Student: How can an antibody grip a site made mostly of loops, where acidic side chains lie among prolines, glycines and a phenylalanine? It must cover nonpolar surface without stranding those charges.

The target is a BIG2 domain-containing protein from Acidobacteriota: MNRKGLRFLGAFATLLYMLALAGCGHDQQLTSITVEPNTEDFGFPDPSLQVQLRALGHYIHPPVTKDITDQVTWATNTAAVATVSATGLLAPGGAACGDAQITATVRTNHSTADRPSTGAIITGSMTATVECP

The starting antibody Fv is: VH: QVQLVQSGAEVKKPGSSVKVSCKASGGDPNAPVFSWVRQAPGQGLEYLGWIVPIGDYKKYNEKFKGRVTITADKSTSTAYMELSSLRSEDTAVYYCARTEYERGKSGKYEYYWGQGTMVTVSS VL: DVVMTQSPLSLPVTLGQPASISCRSSQSQDTSRVNNYLYWFQQRPGQSPRRLIYKVSNRDSGVPDRFSGSGSGTDFTLKISRVEAEDVGVYYCMQMYFPPGTFGQGTKLEIK

Structure prediction before any mutation:
Amino acid sequence: MNRKGLRFLGAFATLLYMLALAGCGHDQQLTSITVEPNTEDFGFPDPSLQVQLRALGHYIHPPVTKDITDQVTWATNTAAVATVSATGLLAPGGAACGDAQITATVRTNHSTADRPSTGAIITGSMTATVECP
Amino acid sequence: QVQLVQSGAEVKKPGSSVKVSCKASGGDPNAPVFSWVRQAPGQGLEYLGWIVPIGDYKKYNEKFKGRVTITADKSTSTAYMELSSLRSEDTAVYYCARTEYERGKSGKYEYYWGQGTMVTVSS
Amino acid sequence: DVVMTQSPLSLPVTLGQPASISCRSSQSQDTSRVNNYLYWFQQRPGQSPRRLIYKVSNRDSGVPDRFSGSGSGTDFTLKISRVEAEDVGVYYCMQMYFPPGTFGQGTKLEIK
Repeated sequence: MNRKGLRFLGAFATLLYMLALAGCGHDQQLTSITVEPNTEDFGFPDPSLQVQLRALGHYIHPPVTKDITDQVTWATNTAAVATVSATGLLAPGGAACGDAQITATVRTNHSTADRPSTGAIITGSMTATVECP
Repeated sequence: QVQLVQSGAEVKKPGSSVKVSCKASGGDPNAPVFSWVRQAPGQGLEYLGWIVPIGDYKKYNEKFKGRVTITADKSTSTAYMELSSLRSEDTAVYYCARTEYERGKSGKYEYYWGQGTMVTVSS
Repeated sequence: DVVMTQSPLSLPVTLGQPASISCRSSQSQDTSRVNNYLYWFQQRPGQSPRRLIYKVSNRDSGVPDRFSGSGSGTDFTLKISRVEAEDVGVYYCMQMYFPPGTFGQGTKLEIK
């Protein structure tokens, strides 16, 4: 090998290494979800009471926190006590008192065109309370 | 201190209706619940239902659904209970109760009772 | 429909002795929830009822510390550590988890 060929091969290997690093650095992994506020006490039912919940996604590669409120699936275990909209708007359910657990869920999904993958289920939660008589 | 004053005793004939009032004085106007409970002579307590006046949220005991109407007038702090198609079995003392929750303070509940209203159903 | 069953229905007690009243719900409150919605009321002779205990074990304002509540699921207990003459009356448990609420039959406490 002459000196020109060796320098060219070294520069080519350096470029391939830099492209490989760029390819590895773009995948973020959601690891947990925090719901804010974590608790809400409405007192007695009042239809004018509404609280906008936030879902904060905690990612790695790199570590970052993102507002994912519009990307999670919101659910309540007890709609009679408290309801939550698809956008995270929390309200008293109107006919029952007690506690409800409100969940924000993401199904992490890495798919190719030919094969959808099943990802982990990541869930954050909060407690809504409507006081009993 | 909240005080609840109920309307006076009533004697009714079977098949008629009765409307009992419960006026609250004092208390937190933002968070009341009015409840209605009855007690037949020598018997235990029986829930009729409740109302949250701010949201007009109501819950009735299914045993009385269709015969009981609970309403409230927020401007006068007065709740009403009307029982229709009266029977001799409806002879009881009717109590109102008011529950208050103080917002901004953890867990502070207050529970107040009216003096009771005797309703006698006889021919 | 939720049924609340109290035991005993009549409770004669010697002055100064402890008393215990059981309350059983026909349906369990969901154990995934933070609170149990079980209440105790006292009705002295000739008076309106008053609440003694809210959410199983919390004493209302002005209720003496000789009154205590406990329990979970379907089984609940009101205890009086040392009965006084003023404790005569009827005691009711009440559940609110399934609205509009259901009272037990009552337990009549009397001094022997």

Tutor: Every structure and outcome here is computed, so a prediction rather than an assay decides each verdict. Numbering runs sequentially along each chain. Binder residues are marked heavy or light, and all others are the target's. The parent is the best design so far.

Student: Take heavy G55Y/Y57T with light P99E. Heavy Y57 rests against P45 and G94, heavy G55 grazes P47, and light P99 grazes C97. What is the consequence for binding?

Tutor: Reduced binding is predicted, so the parent stays. No reliable pose emerges, but threonine may be too short to replace the ring against P45.

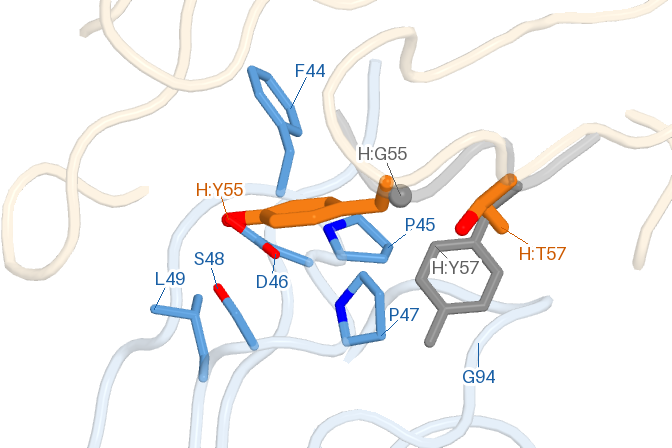
Heavy G55Y/Y57T near P45, P47 and G94, with old side chains gray, new ones orange and target residues blue. In every panel, a dashed line is a polar contact in that particular model; the text goes by what most predictions agree on, which may be fewer bonds.

Student: In heavy A31S/Y57N/Y109K, heavy Y57 changes again. Heavy A31 brushes F44, while heavy Y109 lies against F44 and hydrogen-bonds to E131 and the C132 backbone. Should this bind worse?

Tutor: Yes, it is predicted worse than the parent. Its placement is uncertain, though losing two aromatic contacts plausibly outweighs any attraction between lysine and E131.

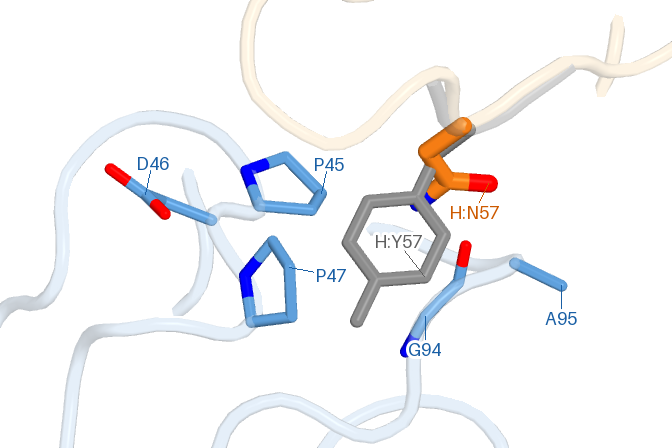
Heavy Y57N beside P45 and G94.

Student: Heavy V52 touches P45, and light N35 hydrogen-bonds to D99. Is heavy V52W with light N35K stronger or weaker?

Tutor: Neither; predicted binding is equivalent, and the parent stays. Tryptophan contacts F44, P45, G94 and V130 and hydrogen-bonds to the P45 backbone. However, lysine lets go of D99 and heavy Y57 leaves P45, so gains and losses may cancel.

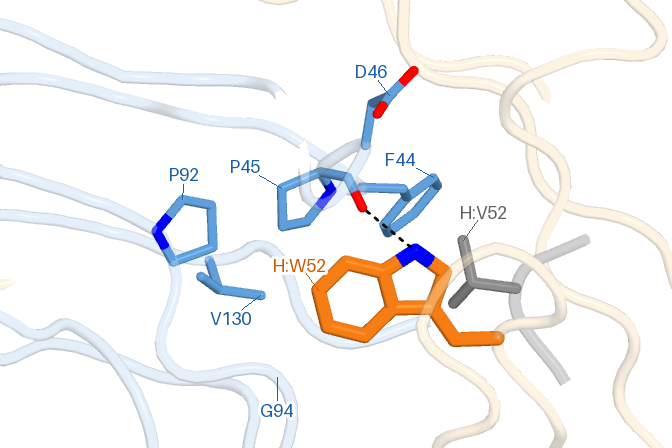
Heavy V52W among F44, P45, G94 and V130.

Student: Heavy T99 meets F44, light R33 meets D99, and light P99 grazes C97. Is heavy T99V with light R33V/P99V harmful or helpful?

Tutor: Harmful, in the prediction. Without a dependable pose, the contacts cannot show which valine is responsible.

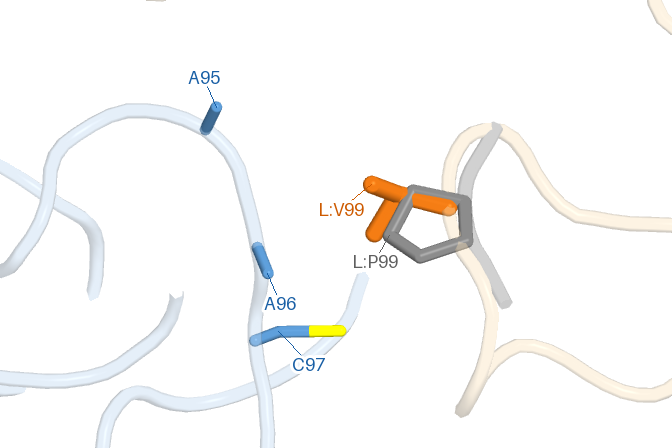
Light P99V near A95, A96 and C97.

Student: Heavy S35W/Y57P replaces a serine skimming P133 and the tyrosine against P45. Is binding up, down or flat?

Tutor: Down, as modelled, with no trustworthy placement. Proline removes the aromatic ring and could distort its loop, while tryptophan might crowd P133.

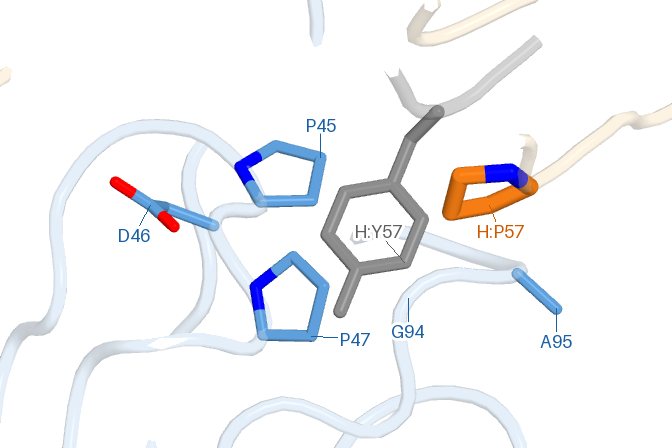
Heavy Y57P near P45, P47 and G94.

Student: Heavy Y101 hydrogen-bonds to D41 and covers G43, F44 and E131. Light V34 bonds to D99 through its backbone. What does heavy Y101T with light V34Y do?

Tutor: It reduces predicted binding. The pose is unresolved, but threonine probably cannot span the surface that heavy Y101 covers.

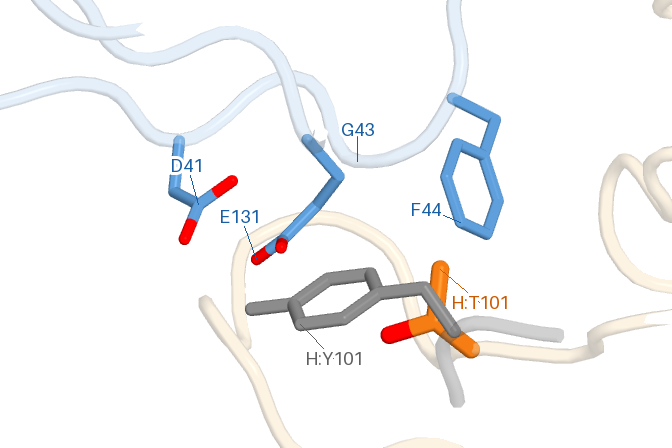
Heavy Y101T with D41, G43, F44 and E131.

Student: Heavy S106 has no stable contact. Light Y37 touches G98 and C132 and hydrogen-bonds to D99. Should heavy S106R with light Y37M bind worse?

Tutor: No, it is predicted to bind better and becomes the parent. Methionine settles against C97 and G98, while arginine only grazes E131. The pose shifts: heavy W50 gains C132, light Y97 gains T78, and the heavy G104 backbone bonds to D41. Heavy I54 leaves D46, and heavy Y101 loses packing against D41 but keeps its hydrogen bond. Flexible methionine may allow a better fit, and arginine may suit the acidic surroundings, but their effects are not separated.

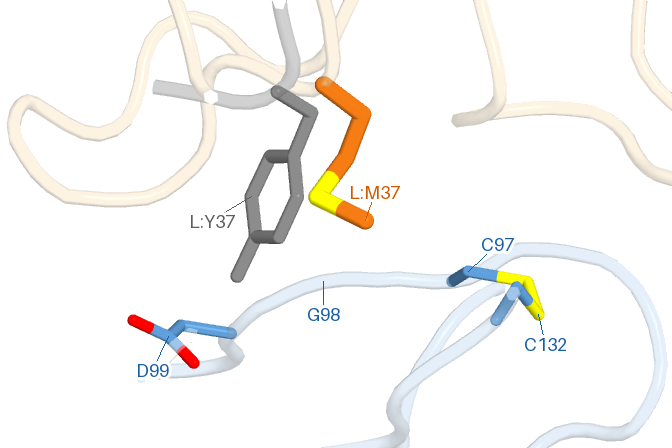
Light Y37M beside C97, G98, D99 and C132.

Student: Heavy Y101 and heavy R103 now both hydrogen-bond to D41. Salt bridges join heavy R103 to E40 and light K55 to E131. Is heavy Y101F/R103Y with light K55N stronger or weaker?

Tutor: Far weaker, by prediction, and without a credible pose. Removing partners for three acidic residues at once is a likely cause.

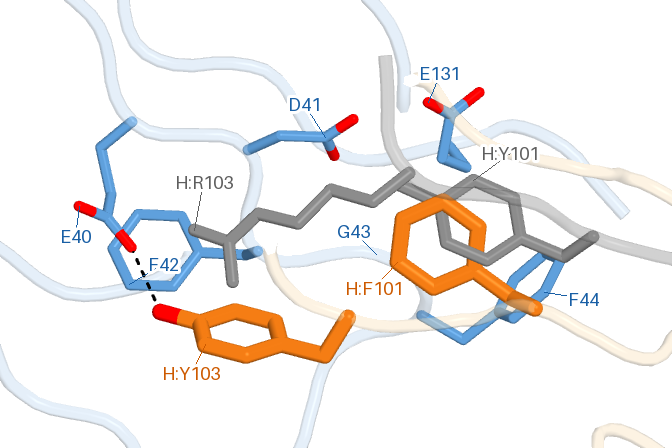
Heavy Y101F/R103Y near E40, D41, F44 and E131.

Student: Light D30 brushes T78, light M37 covers C97 and G98, and light M96 lies against C132 and P133. Does light D30V/M37Y/M96K harm or help?

Tutor: It is predicted to do great harm. The geometry is uncertain, but lysine may bury a charge against nonpolar surface, and the restored tyrosine may not fit the shifted pose.

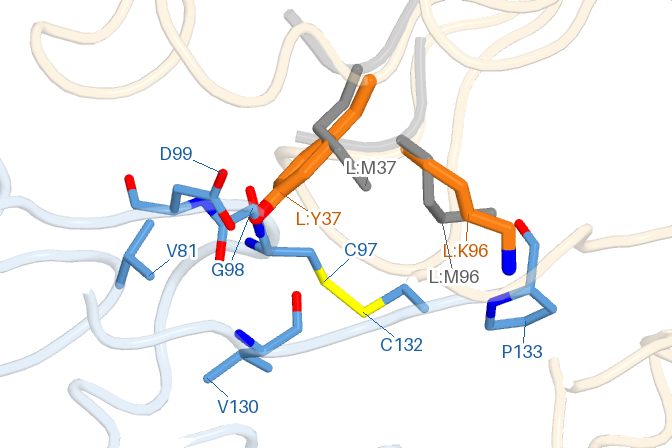
Light M37Y/M96K near C97, G98, C132 and P133.

Student: Heavy G55 now lacks a steady partner, and heavy T99 only skims F44 and P133. Up, down or flat for heavy G55Y/T99I?

Tutor: Flat, as computed, so neither is kept. Tyrosine reaches D46, isoleucine presses against F44 and P133, and heavy K59 bonds to the G94 backbone. These added contacts do not explain the lack of gain.

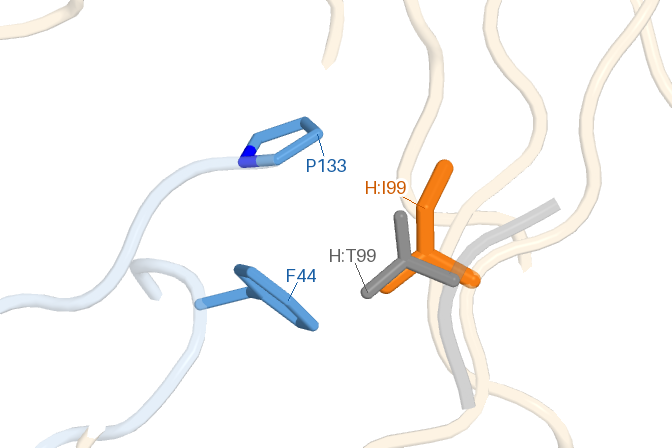
Heavy T99I beside F44 and P133.

Student: Light R33 now makes no lasting contact. Light Y97 lies against T78, V81 and A96 and pairs backbones with C97. What follows from light R33S/Y97K?

Tutor: Greatly reduced binding is predicted, with no settled pose. Lysine could keep the backbone bond, so the missing ring is the likelier problem.

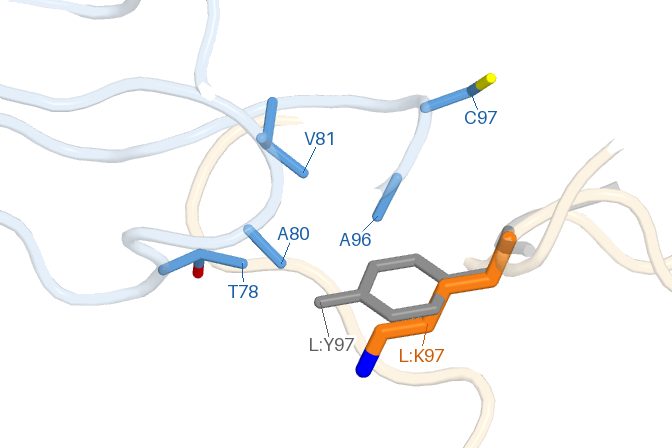
Light Y97K near T78, V81, A96 and C97.

Student: Heavy Y101N with light Q29L/Y97R replaces the tyrosines at D41 and T78, plus a glutamine without stable contacts. Should it bind worse?

Tutor: Yes, it is predicted far worse. No pose is convincing, but asparagine and arginine probably replace those broad rings poorly.

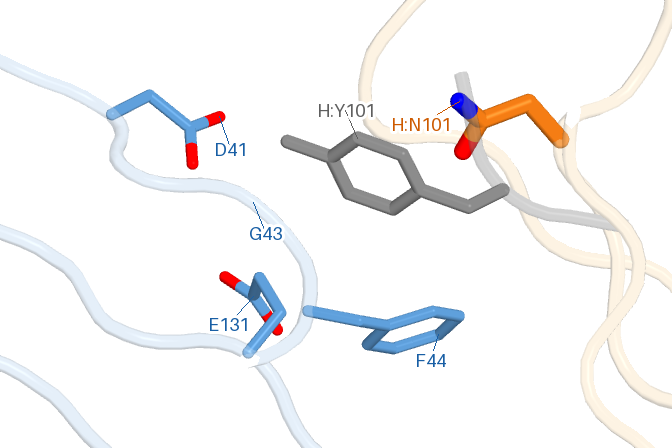
Heavy Y101N with D41, G43, F44 and E131.

Student: Heavy R103 engages E40 and D41, heavy R106 grazes E131, and light M96 covers C132 and P133. Is heavy R103Y/R106G with light M96E stronger or weaker?

Tutor: Far weaker in the prediction, with its placement unresolved. Removing two positive charges and adding a negative one probably suits this acidic site badly.

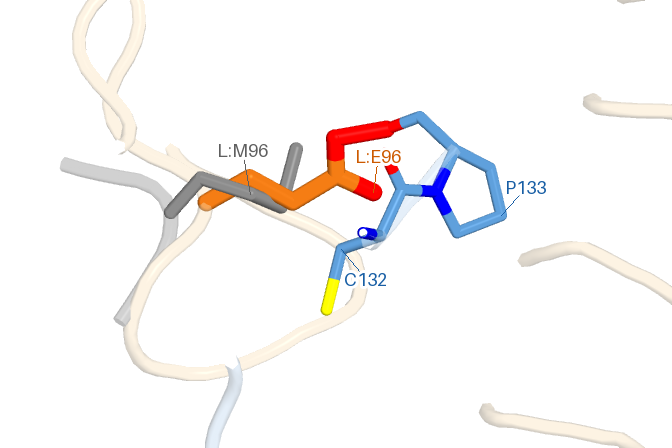
Light M96E beside C132 and P133.

Student: Heavy Y57 now rests on P45 and P47, and light M96 on C132 and P133. Is heavy Y57W with light M96F harmful or helpful?

Tutor: Very harmful, as modelled. Both keep their partners, and tryptophan adds P92 and G94. Heavy K59 bonds to G94 and heavy G107 to E131, while heavy G104 loses D41. The contacts do not explain so large a drop, though bulkier rings might strain the fit.

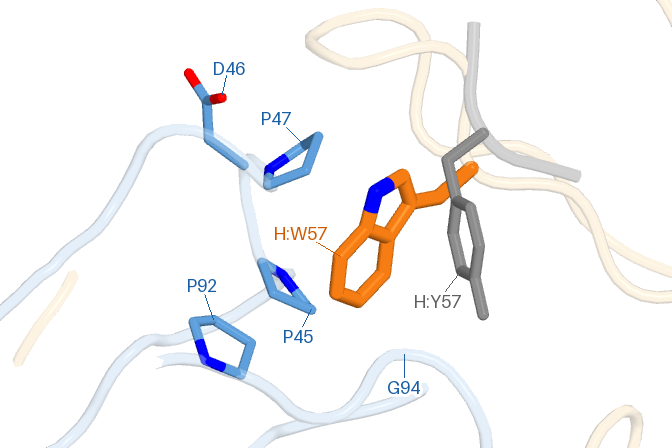
Heavy Y57W among P45, P47, P92 and G94.

Student: Heavy P32A/G55Y/R103K changes two residues without steady contacts and the arginine at E40 and D41. Up, down or flat?

Tutor: Predicted binding goes up, making this the parent. Tyrosine covers P45, D46 and P47, and heavy K59 bonds to the G94 backbone. Neither heavy A32 nor heavy K103 holds a contact, heavy Y101 leaves E131, and heavy G104 loses D41. The new ring may help, but earlier designs containing it show no gain, so its companions probably matter.

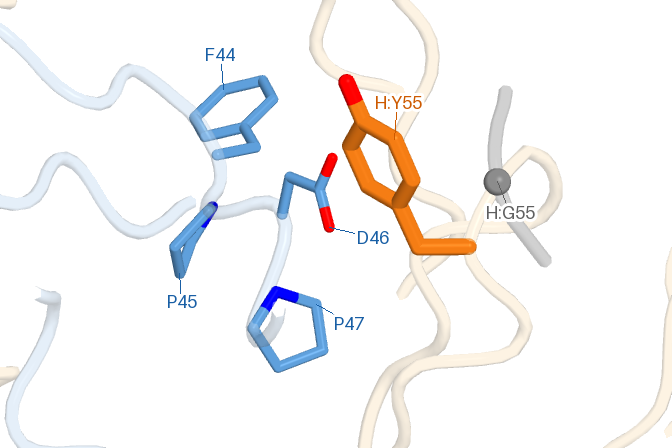
Heavy G55Y beside P45, D46 and P47.

Student: Heavy V33 touches F44 and P133, light M37 touches C97 and G98, and light M96 touches C132 and P133. What does heavy V33A with light M37Y/M96K do?

Tutor: It greatly reduces predicted binding. The pose shifts, alanine keeps both partners, tyrosine and light R33 engage D99, and lysine bonds to the C132 backbone. Those bonds may not repay burying lysine's charge and losing methionine's contact with C97 and G98.

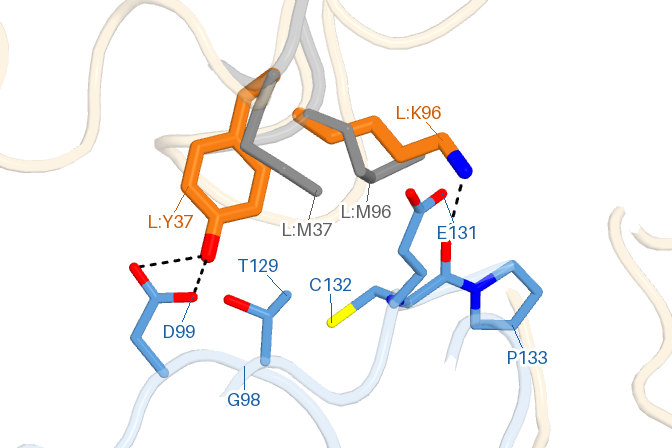
Light M37Y/M96K near G98, D99, C132 and P133.

Student: Which design is best overall?

Tutor: The one carrying heavy P32A/G55Y/R103K/S106R and light Y37M. It is predicted to bind far better than the start, with moderate confidence in its interface.

Its sequence is: VH: QVQLVQSGAEVKKPGSSVKVSCKASGGDPNAAVFSWVRQAPGQGLEYLGWIVPIYDYKKYNEKFKGRVTITADKSTSTAYMELSSLRSEDTAVYYCARTEYEKGKRGKYEYYWGQGTMVTVSS VL: DVVMTQSPLSLPVTLGQPASISCRSSQSQDTSRVNNMLYWFQQRPGQSPRRLIYKVSNRDSGVPDRFSGSGSGTDFTLKISRVEAEDVGVYYCMQMYFPPGTFGQGTKLEIK

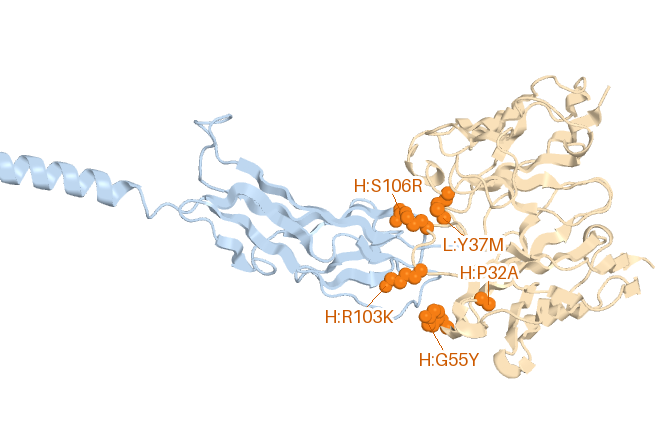
The whole final complex, with the target pale blue, the binder pale orange and side chains differing from the start as orange spheres.

Student: What does this target want from a binder?

Tutor: The predictions favor aromatic rings across its loops: heavy Y55 and heavy Y57 on P45 and P47, heavy Y101 and heavy Y109 around F44, heavy W50 on C132 and P133, and light Y97 on T78 and A96. Beside the cysteines, they favor flexible, uncharged light M37 and light M96. Polar partners complete the fit, with heavy Y101 bonding to D41, heavy Y109 and light K55 to E131, and heavy K59 to the G94 backbone.

They disfavor replacing heavy Y57, heavy Y101 or light Y97, and putting a charge or a ring in place of light M96. Every design combines substitutions, so these preferences remain inferences, and extra contacts alone do not ensure better predicted binding.